# Antibody variants against a MoaD/ThiS family protein

The target was a MoaD/ThiS family protein from Betaproteobacteria: MRRSPWRIAYTTKPADTAVPARHPSMAHIFFAASIQRHIATPEREVDARTLGEALEAVFAAQPRLRGYILDDQGALRKHLAVFVDGQPVRDRQHLSDALGENSRVYVIQALTGG

The starting antibody Fv, with heavy (HC) and light (LC) chains each numbered sequentially: VH: QVQLQESGPGLVKPSETLSLTCTVSGFSVSSSFLHWVRQAPGKGLEWLGVIVDNIFTDYNTPFTSRLTISVDTSKNQFSLKLSSVTAADTAVYYCARQDLSGLAHWGQGTLVTVSS VL: EIVLTQSPDFQSVTPKEKVTITCRASQSVGGILHWYQQKPDQSPKLLIKHASTLMSGIPSRFSGSGSGTDFTLTINSLEAEDAATYYCQQDNGLILTFGQGTKLEIK

Predicted complex (target, then binder):
């Protein structure tokens, strides 16, 4: 049941006209191995502009992961530490943290007392 | 300027505990992904484990029963303890800091010899 | 566990030659693969991150390519100072593994 990292790529719809294709802004999502041991995690690369968008792309590929990551109010569960580009996530409730090209998101379980 | 430096005894007796400290400057241990990596003489690099502040540790599977990595934020240091050592644990030990993706900053390494 | 297998283990090379080192992952790592150079008695040095992004200060003769399971490090015109051991490395949820290394010597 355990899965290796995988990529979720989405793009805008294919152009029907001469409009240039938009470059994907690929962010990379890393789930700690302790999470991966219990539930398959989706591909680690997503085209997303905010943390919330990135996580929703992940949940679309693995719906069971949502309950491990979010509480009933849609906020990050308190036992998780989430880092965006080396910084602790700023908005745990609305997940509005901005992601740029090649942003790195780490989702880890906090240690007891930690 | 980011710097890491390993320190500790260069000689450890079999069955004892190997204990090393990495002193860092130019960044805070509490905001960093910090790793221990070792290299036996003439051999390749072997990842030992990671610590993220006081909130997360994980270890390479063969070491889970013997290895503890900890951080001391007041001294801006993080440490390695490897119990019950044998000659197979003789290696150069490196501390390293992961930046956005790779291990971009390394200490100079310290040789630890396990011998009677 | 993701195993990285490098090829070759060892290569004796002439200056100015093009050198190619491969790294194969036992399962897909996407683009999350990094290359390190280690000269004798020195710490490893990060050369290339994310398969193809050259670190600041690394000569342009180094390049990387690949995605998924097959990755390549290329040195387009070898210099004597490039004699070293090269390692690939992947990151899966902060569990890192290294390839076994490729040692390059100057003929």
């Amino acid at each position: 049941m355990r899965r290796s990292p995988w990529r979720i790529a989405y793009t805008t719809k294919p152009a029907d006209t001469a409009v240039p294709a938009r470059h994907p802004s690929m962010a990379h999502i890393f789930f700690a191995a302790s999470i991966q041991r219990h539930i398959a995690t989706p591909e680690r690369e997503v085209d997303a502009r905010t943390l919330g968008e990135a996580l929703e792309a992940v949940f679309a590929a693995q719906p069971r992961l949502r309950g491990y990551i979010l509480d009933d109010q849609g906020a990050l569960r308190k036992h998780l530490a989430v880092f965006v580009d080396g910084q602790p996530v700023r908005d745990r409730q609305h997940l509005s943290d901005a992601l740029g090209e090649n942003s790195r998101v780490y989702v880890i379980q906090a240690l007891t007392g930690g | 300027q980011v710097q890491l430096q390993e320190s500790g005894p260069g000689l450890v007796k079999p069955s004892e505990t190997l204990s090393l400290t990495c002193t860092v400057s130019g960044f805070s241990v509490s905001s960093s992904f910090l790793h221990w990596v070792r290299q036996a003489p003439g051999k390749g690099l072997e990842w030992l484990g990671v610590i993220v502040d006081n909130i997360f540790t994980d270890y390479n599977t063969p070491f889970t029963s013997r290895l503890t990595i900890s951080v001391d934020t007041s001294k801006n240091q993080f440490s390695l303890k490897l119990s019950s050592v044998t000659a197979a644990d003789t290696a150069v030990y490196y501390c390293a800091r992961q930046d956005l993706s790779g291990l971009a900053h390394w200490g100079q390494g310290t040789l630890v010899t396990v011998s009677s | 566990e993701i195993v990285l297998t490098q090829s070759p283990d060892f290569q004796s090379v002439t200056p100015k030659e093009k050198v190619t080192i491969t790294c194969r992952a036992s399962q897909s790592v996407g683009g999350i693969l990094h290359w390190y150079q280690q000269k004798p008695d020195q710490s490893p040095k990060l050369l290339i991150k994310h398969a193809s992004t050259l670190m600041s200060g690394i000569p342009s003769r180094f390049s990387g390519s690949g995605s998924g399971t097959d990755f390549t490090l290329t040195i387009n015109s070898l210099e004597a100072e490039d004699a070293a051991t090269y390692y690939c490395q992947q990151d899966n949820g902060l569990i890192l593994t290294f390839g076994q290394g490729t040692k390059l010597e100057i003929k």

All structures and changes in binding described here were predicted by computation, not observed in experiments.

## The light-chain loops and the edge of CDR-H2

The first variant put threonine in place of LC Ser28 in CDR-L1, which had no steady target contact, and serine in place of LC Asn92 in CDR-L3, which hydrogen-bonded to target Gln36. Predicted affinity fell, and the starting design remained the incumbent, the best design so far. No reliable binding pose emerged. Serine may have been too short to reach Gln36, but neither substitution was tested alone.

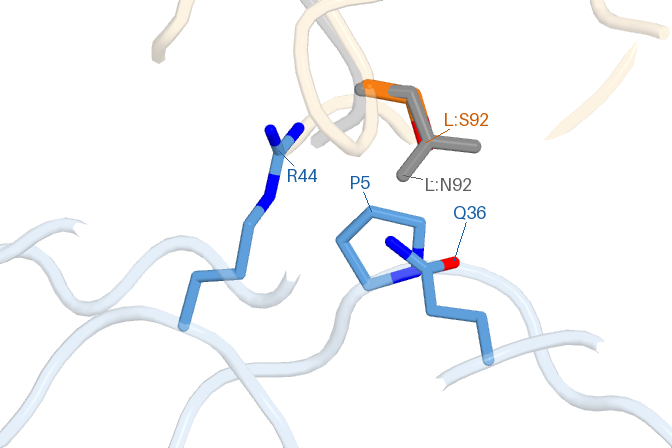
Serine (orange) in place of LC Asn92 (gray), overlaid on the earlier pose, with target Pro5, Gln36 and Arg44 in blue. Here and below, any dashes link polar atoms that lie close in one sampled model; the text goes by what most predictions agree on, which may be fewer bonds.

Aspartate went in place of LC Ile32, a CDR-L1 residue that rested against target His28 and Phe30. The substitution was computed to be unfavorable. The resulting pose was uncertain, but a carboxylate is costly to remove from water and probably substituted poorly for a hydrocarbon against these rings.

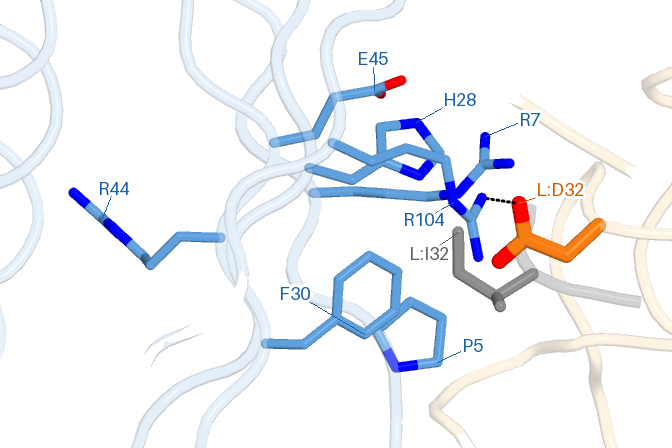
Aspartate in place of LC Ile32, with target His28, Phe30 and Arg104.

Another variant combined aspartate in place of HC Asn54, which grazed target Gly114 from CDR-H2, with leucine in place of LC Asn92, the partner of target Gln36. It was a poorer predicted binder and could not be placed with confidence. Leucine's side chain cannot hydrogen-bond, although the added charge might also have contributed.

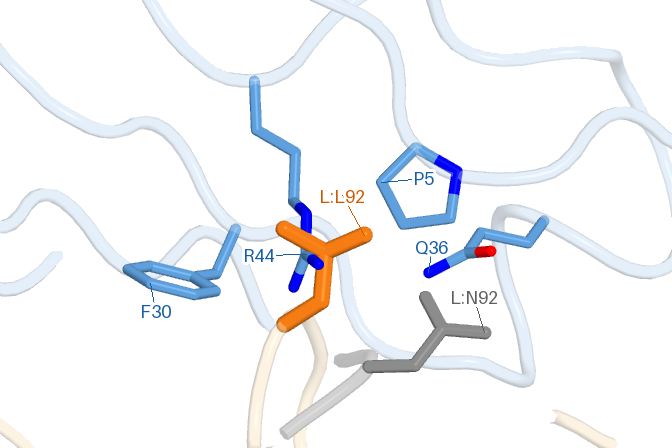
Leucine in place of LC Asn92, overlaid on the earlier pose, with target Phe30, Gln36 and Arg44.

## The aromatic residue of CDR-H2

Tyrosine was tried in place of HC Phe56, whose ring lay against target Ala32 and Ile108. Predicted affinity rose, and this variant became the incumbent. Tyrosine touched the same residues, so the contacts did not explain the gain. Its hydroxyl may have suited a partly exposed site while the ring preserved the packing.

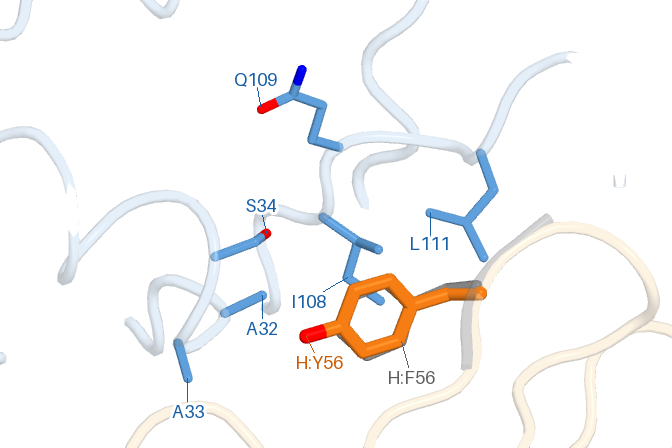
Tyrosine in place of HC Phe56, with target Ala32, Ile108 and their neighbors.

## CDR-L1, CDR-L3 and CDR-H3

With HC Tyr56 retained, aspartate in place of LC Ile32 was paired with leucine in place of LC Asn92. The isoleucine had contacted target His28 and Phe30, and the asparagine target Gln36. Predicted affinity was much lower, and no dependable pose was found. Giving up nonpolar packing and a hydrogen bond together was a plausible cause.

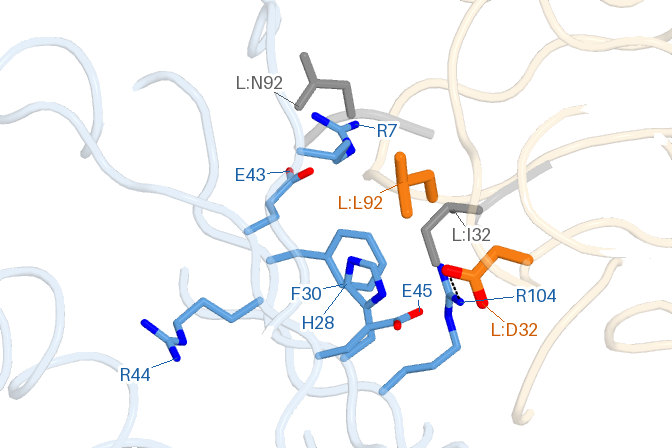
Aspartate in place of LC Ile32 and leucine in place of LC Asn92, with target His28, Phe30 and Arg44.

Leucine in place of LC Asn92 was then tested alone, replacing the amide that bonded to target Gln36. It was computed to be strongly unfavorable. The pose was unresolved, but in this background leucine apparently offered nothing to offset the lost polar contact.

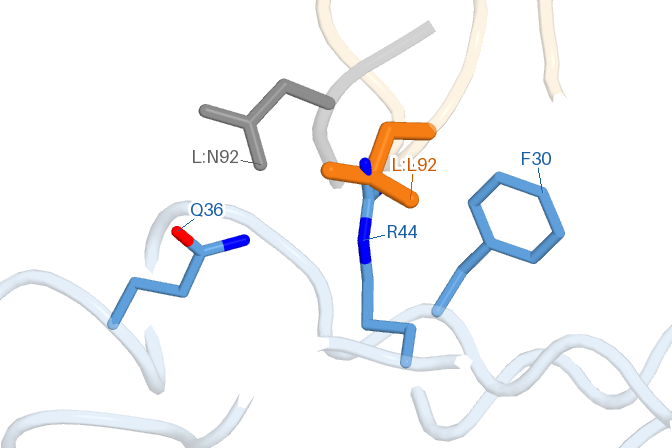
Leucine in place of LC Asn92, superimposed on the earlier pose, with target Phe30, Gln36 and Arg44.

The next variant carried serine in place of HC Leu100 and aspartate in place of LC Ile32. In the incumbent, this CDR-H3 leucine touched target Asp85 and made a backbone hydrogen bond to target Arg104, while the isoleucine met target His28 and Phe30. Predicted affinity fell.

In a shifted pose, HC Ser100 kept only the Asp85 contact, and LC Asp32 formed a hydrogen bond to His28 and a salt bridge with Arg104. Other contacts appeared too, but HC Tyr56 lost target Ala32, LC Gly31 lost target Glu45, and LC His50 no longer packed against Arg104. The new interactions seemingly did not repay these losses.

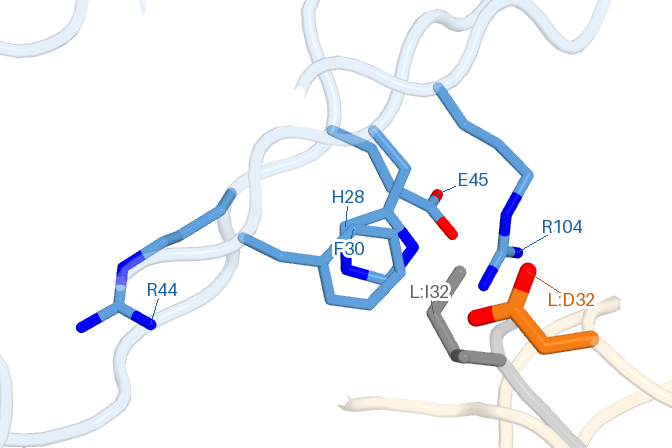
Aspartate in place of LC Ile32, shown with target His28, Phe30, Glu45 and Arg104.

Within CDR-L3, leucine in place of LC Asn92 was combined with asparagine in place of LC Ile95. The old residues contacted target Gln36 and Ala33, respectively. The pair was expected to hurt binding. With no trustworthy pose, the loss of either contact remained only a possible explanation.

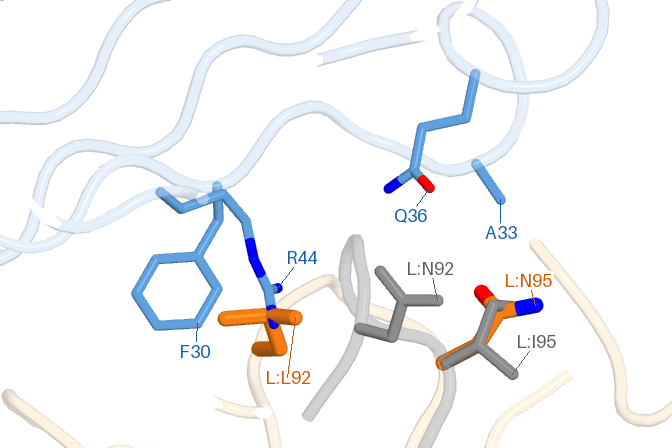
Leucine in place of LC Asn92 and asparagine in place of LC Ile95, overlaid on the earlier pose, with target Ala33 and Gln36.

Asparagine in place of LC Ile95, beside target Ala33, was also paired with aspartate in place of LC Ile32, beside target His28 and Phe30. This was a far poorer predicted binder, with an uncertain pose. Making both isoleucines polar probably removed useful hydrophobic surface.

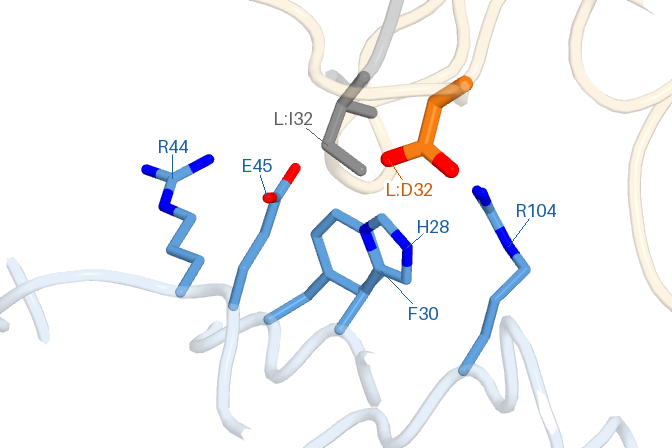
Aspartate in place of LC Ile32, with target His28, Phe30 and Arg44.

Serine in place of HC Leu100 was next combined with leucine in place of LC Asn92. The old HC residue contacted target Asp85 and Arg104, and the old LC residue target Gln36. Predicted affinity was higher, and both substitutions joined HC Tyr56 in the incumbent.

The antibody settled differently on the target. HC Ser100 still touched Asp85, while LC Leu92 lay against target Glu43 and made a backbone hydrogen bond to Arg104. LC Asp91 and LC Gly93 gained backbone hydrogen bonds to target Arg104 and Tyr106, respectively. Target Phe30 now met LC Leu94 instead of LC Ile32, and LC Gly31 lost its bond to target Glu45.

Leucine alone had been strongly unfavorable, so the outcome depended on the accompanying serine. Perhaps the smaller HC residue allowed CDR-L3 to align with the target strand carrying Arg104 and Tyr106.

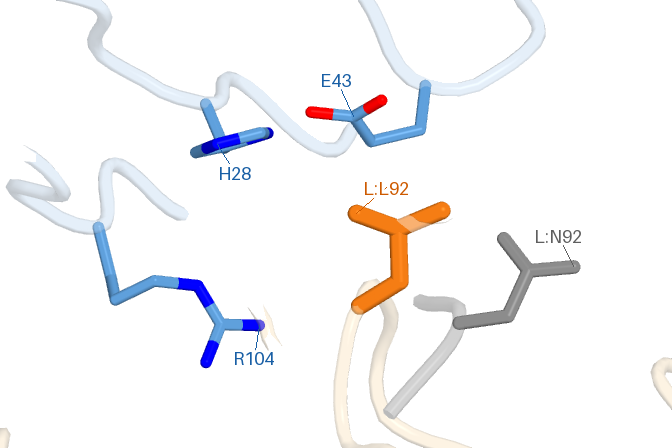
Leucine in place of LC Asn92, with the old binder overlaid on the new pose beside target His28, Glu43 and Arg104.

## The CDR-H2 turn and the light-chain loops

Glycine went in place of HC Asp53, together with asparagine in place of LC Ile95. Neither old residue had a steady target contact in the incumbent's new pose. The pair was computed to be favorable and was carried forward. Neither new residue engaged the target, so contacts offered no explanation. Glycine might have eased the loop's turn, or asparagine might have suited an exposed position.

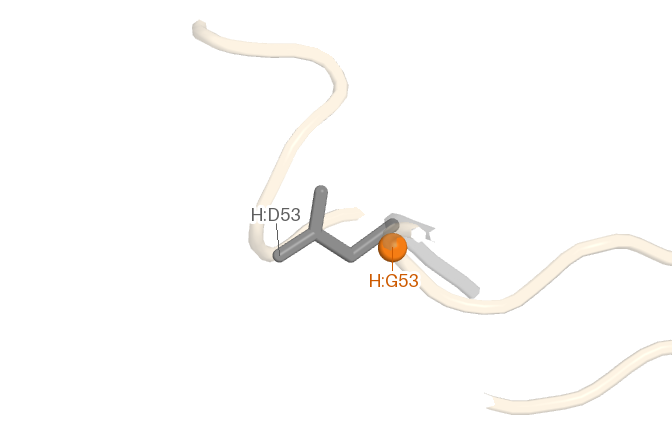
Glycine in place of HC Asp53, with no target residue near enough to be drawn.

Aspartate in place of LC Ile32 was tested in this background, where the isoleucine lay against target His28 and Arg104. Predicted affinity fell sharply, and no reliable pose remained. Despite the nearby positive charge, the site seemed to prefer nonpolar packing, which the long stem of an arginine can also support.

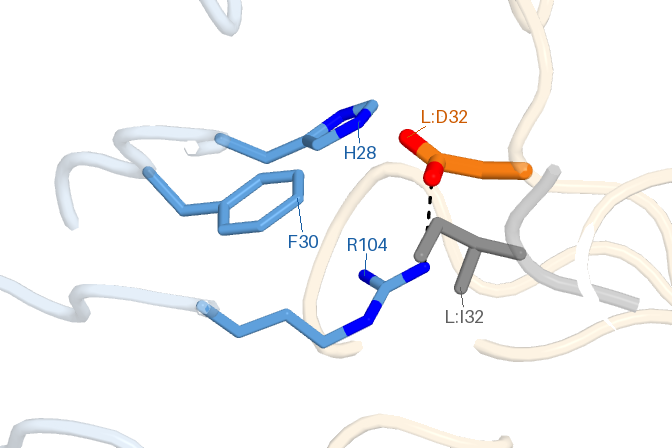
Aspartate in place of LC Ile32, alongside target His28, Phe30 and Arg104.

Leucine in place of LC Val29, which made no steady target contact, accompanied phenylalanine in place of LC Gly93, whose backbone bonded to target Tyr106. The variant was a much poorer predicted binder. LC Leu29 stayed out of contact. LC Phe93 touched target Glu43 but lost the Tyr106 bond, although LC Asp91 gained a backbone bond to that tyrosine. Glycine may have permitted a loop shape that phenylalanine could not, but an indirect effect of the leucine could not be excluded.

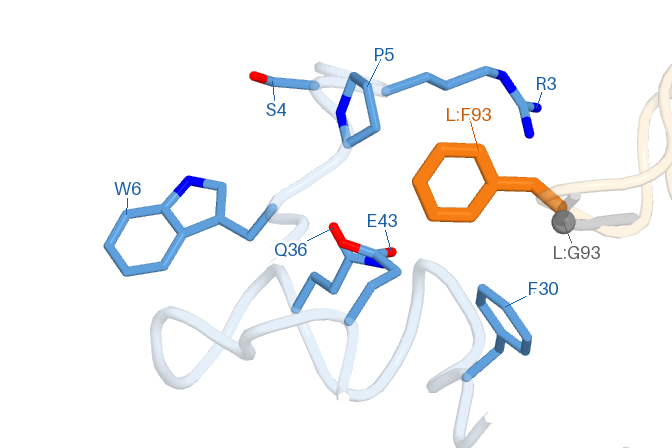
Phenylalanine in place of LC Gly93, with target Trp6, Phe30, Gln36 and Glu43.

Glycine was tried in place of HC Asn54, which only brushed target Gly113 and Gly114. Predicted affinity was lower. The glycine made no steady contact, the pose moved, and LC Leu92 lost its packing against target Glu43. The asparagine may therefore have mattered more for loop shape than for direct contact.

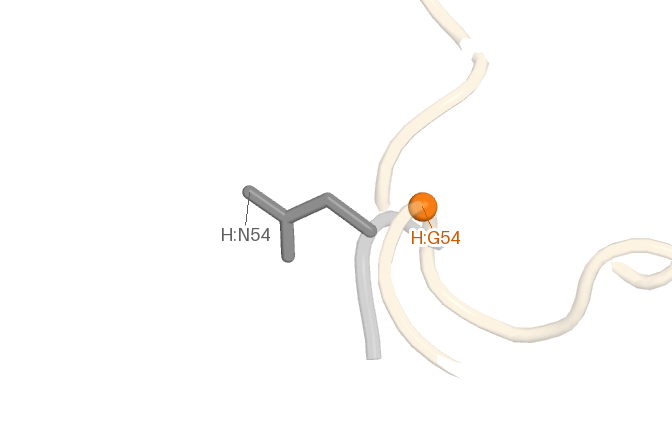
Glycine in place of HC Asn54, with the old binder overlaid on the new pose and no target residue close enough to show.

## Along the target's strands

Glutamate went in place of HC Ser100, which sat against target Asp85. The substitution was expected to hurt. Glutamate kept that contact, and both it and HC Asp99 gained backbone hydrogen bonds to target Arg104, while LC Leu92 lost its own. Repulsion from Asp85 was one possible cause. Like the earlier leucine, the larger residue may also have favored CDR-H3 over CDR-L3 as the partner of Arg104.

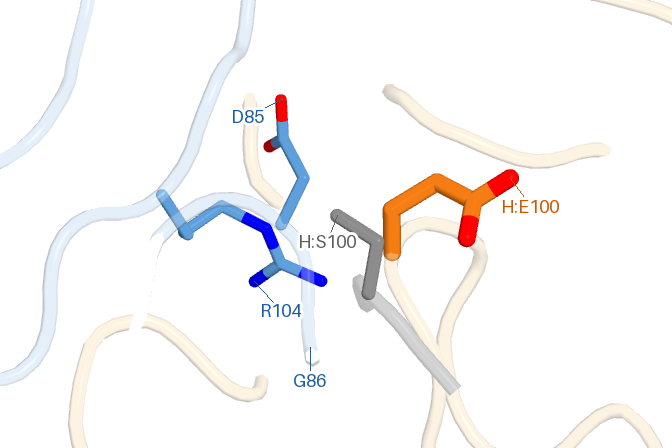
Glutamate in place of HC Ser100, with target Asp85, Gly86 and Arg104.

Phenylalanine in place of HC Tyr56, which contacted target Ala32 and Ile108, was paired with tyrosine in place of LC Leu94, which contacted target Phe30 and Tyr106. Predicted affinity fell steeply. HC Phe56 kept only Ile108, while LC Tyr94 reached Ala32, Tyr106 and Ile108. Some packing was gained elsewhere, but the hydrogen bonds from HC Gln98 to Tyr106 and from LC Leu92 to target Arg104 disappeared. Phenylalanine had already been the poorer choice at HC position 56, and the bulky LC tyrosine may have added crowding.

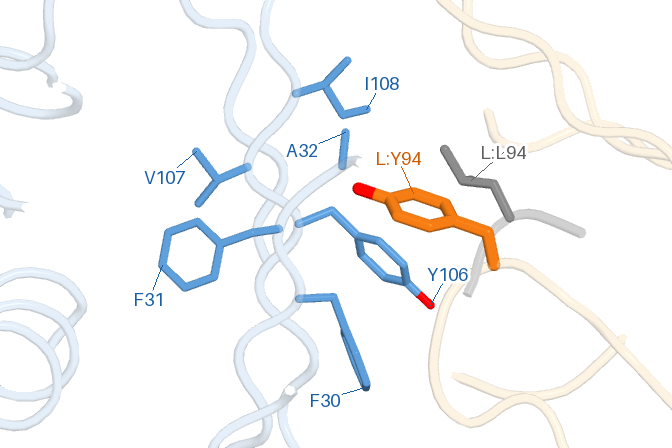
Tyrosine in place of LC Leu94, with target Phe30, Ala32, Tyr106 and Ile108.

Leucine was placed at the position of LC His50, a CDR-L2 residue now touching target Asn102. Predicted affinity was essentially unchanged, and the incumbent kept histidine. Leucine made the same contact, suggesting that histidine's polar groups were not needed in this pose.

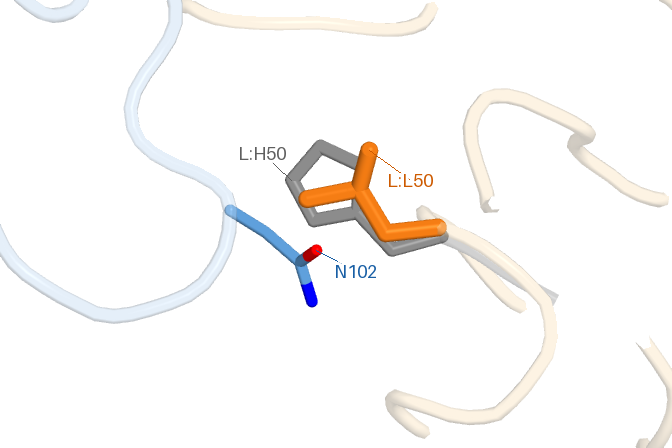
Leucine in place of LC His50, with target Asn102.

Glutamate was tested in place of LC Leu92, which lay against target Glu43 and bonded through its backbone to target Arg104. The substitution was computed to be unfavorable. The pose shifted and the new residue had no steady target contact, plausibly because Glu43 repelled it.

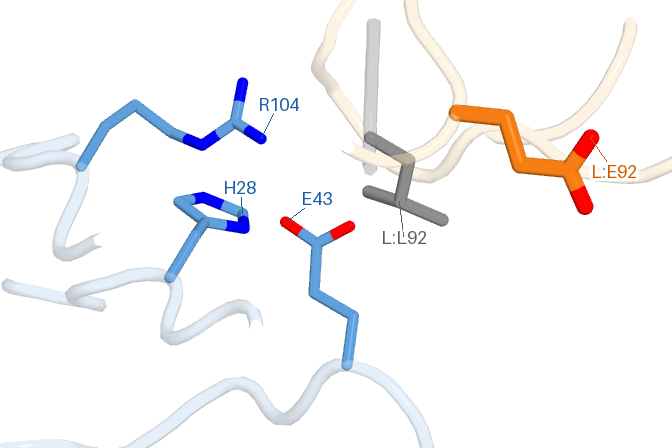
Glutamate in place of LC Leu92, with target His28, Glu43 and Arg104.

## The whole interface

The best design overall carried HC Gly53, Tyr56 and Ser100 with LC Leu92 and Asn95: VH: QVQLQESGPGLVKPSETLSLTCTVSGFSVSSSFLHWVRQAPGKGLEWLGVIVGNIYTDYNTPFTSRLTISVDTSKNQFSLKLSSVTAADTAVYYCARQDSSGLAHWGQGTLVTVSS VL: EIVLTQSPDFQSVTPKEKVTITCRASQSVGGILHWYQQKPDQSPKLLIKHASTLMSGIPSRFSGSGSGTDFTLTINSLEAEDAATYYCQQDLGLNLTFGQGTKLEIK

It was a far better predicted binder than the start, and its interface was modelled with moderate confidence.

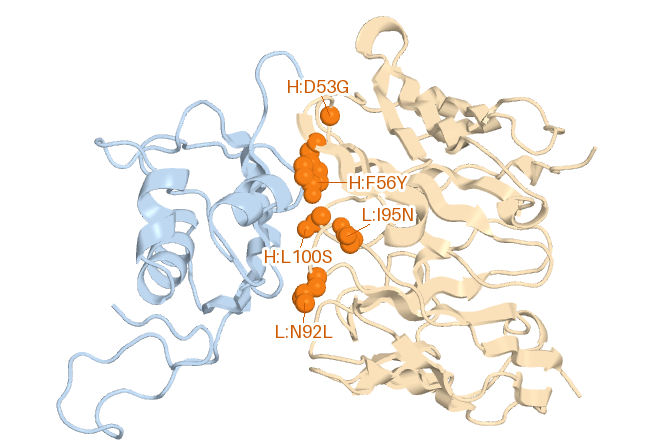
The final complex, with the target pale blue, the binder pale orange and side chains that differ from the start as orange spheres.

The predictions favored hydrophobic cover for target Phe83 and Ile108, shared among HC Phe33, Val52 and Ile55, with tyrosine at HC position 56 against target Ala32 and Ile108. They also favored aliphatic light-chain residues: LC Ile32 against target His28 and Arg104, LC Leu94 against target Phe30 and Tyr106, and LC Leu92 against target Glu43, provided that HC position 100 held the small, neutral serine.

The favored polar contacts centered on one target strand. Its Arg104 paired with LC Asp91, HC Ser101 and the backbone of LC Leu92, and its Tyr106 with HC Gln98 and the backbone of LC Gly93. LC position 50 tolerated either histidine or leucine. The predictions argued against acidic residues at LC positions 32 and 92 and HC position 100, against glycine at HC position 54 and, from paired substitutions only, against aromatic bulk at LC positions 93 and 94.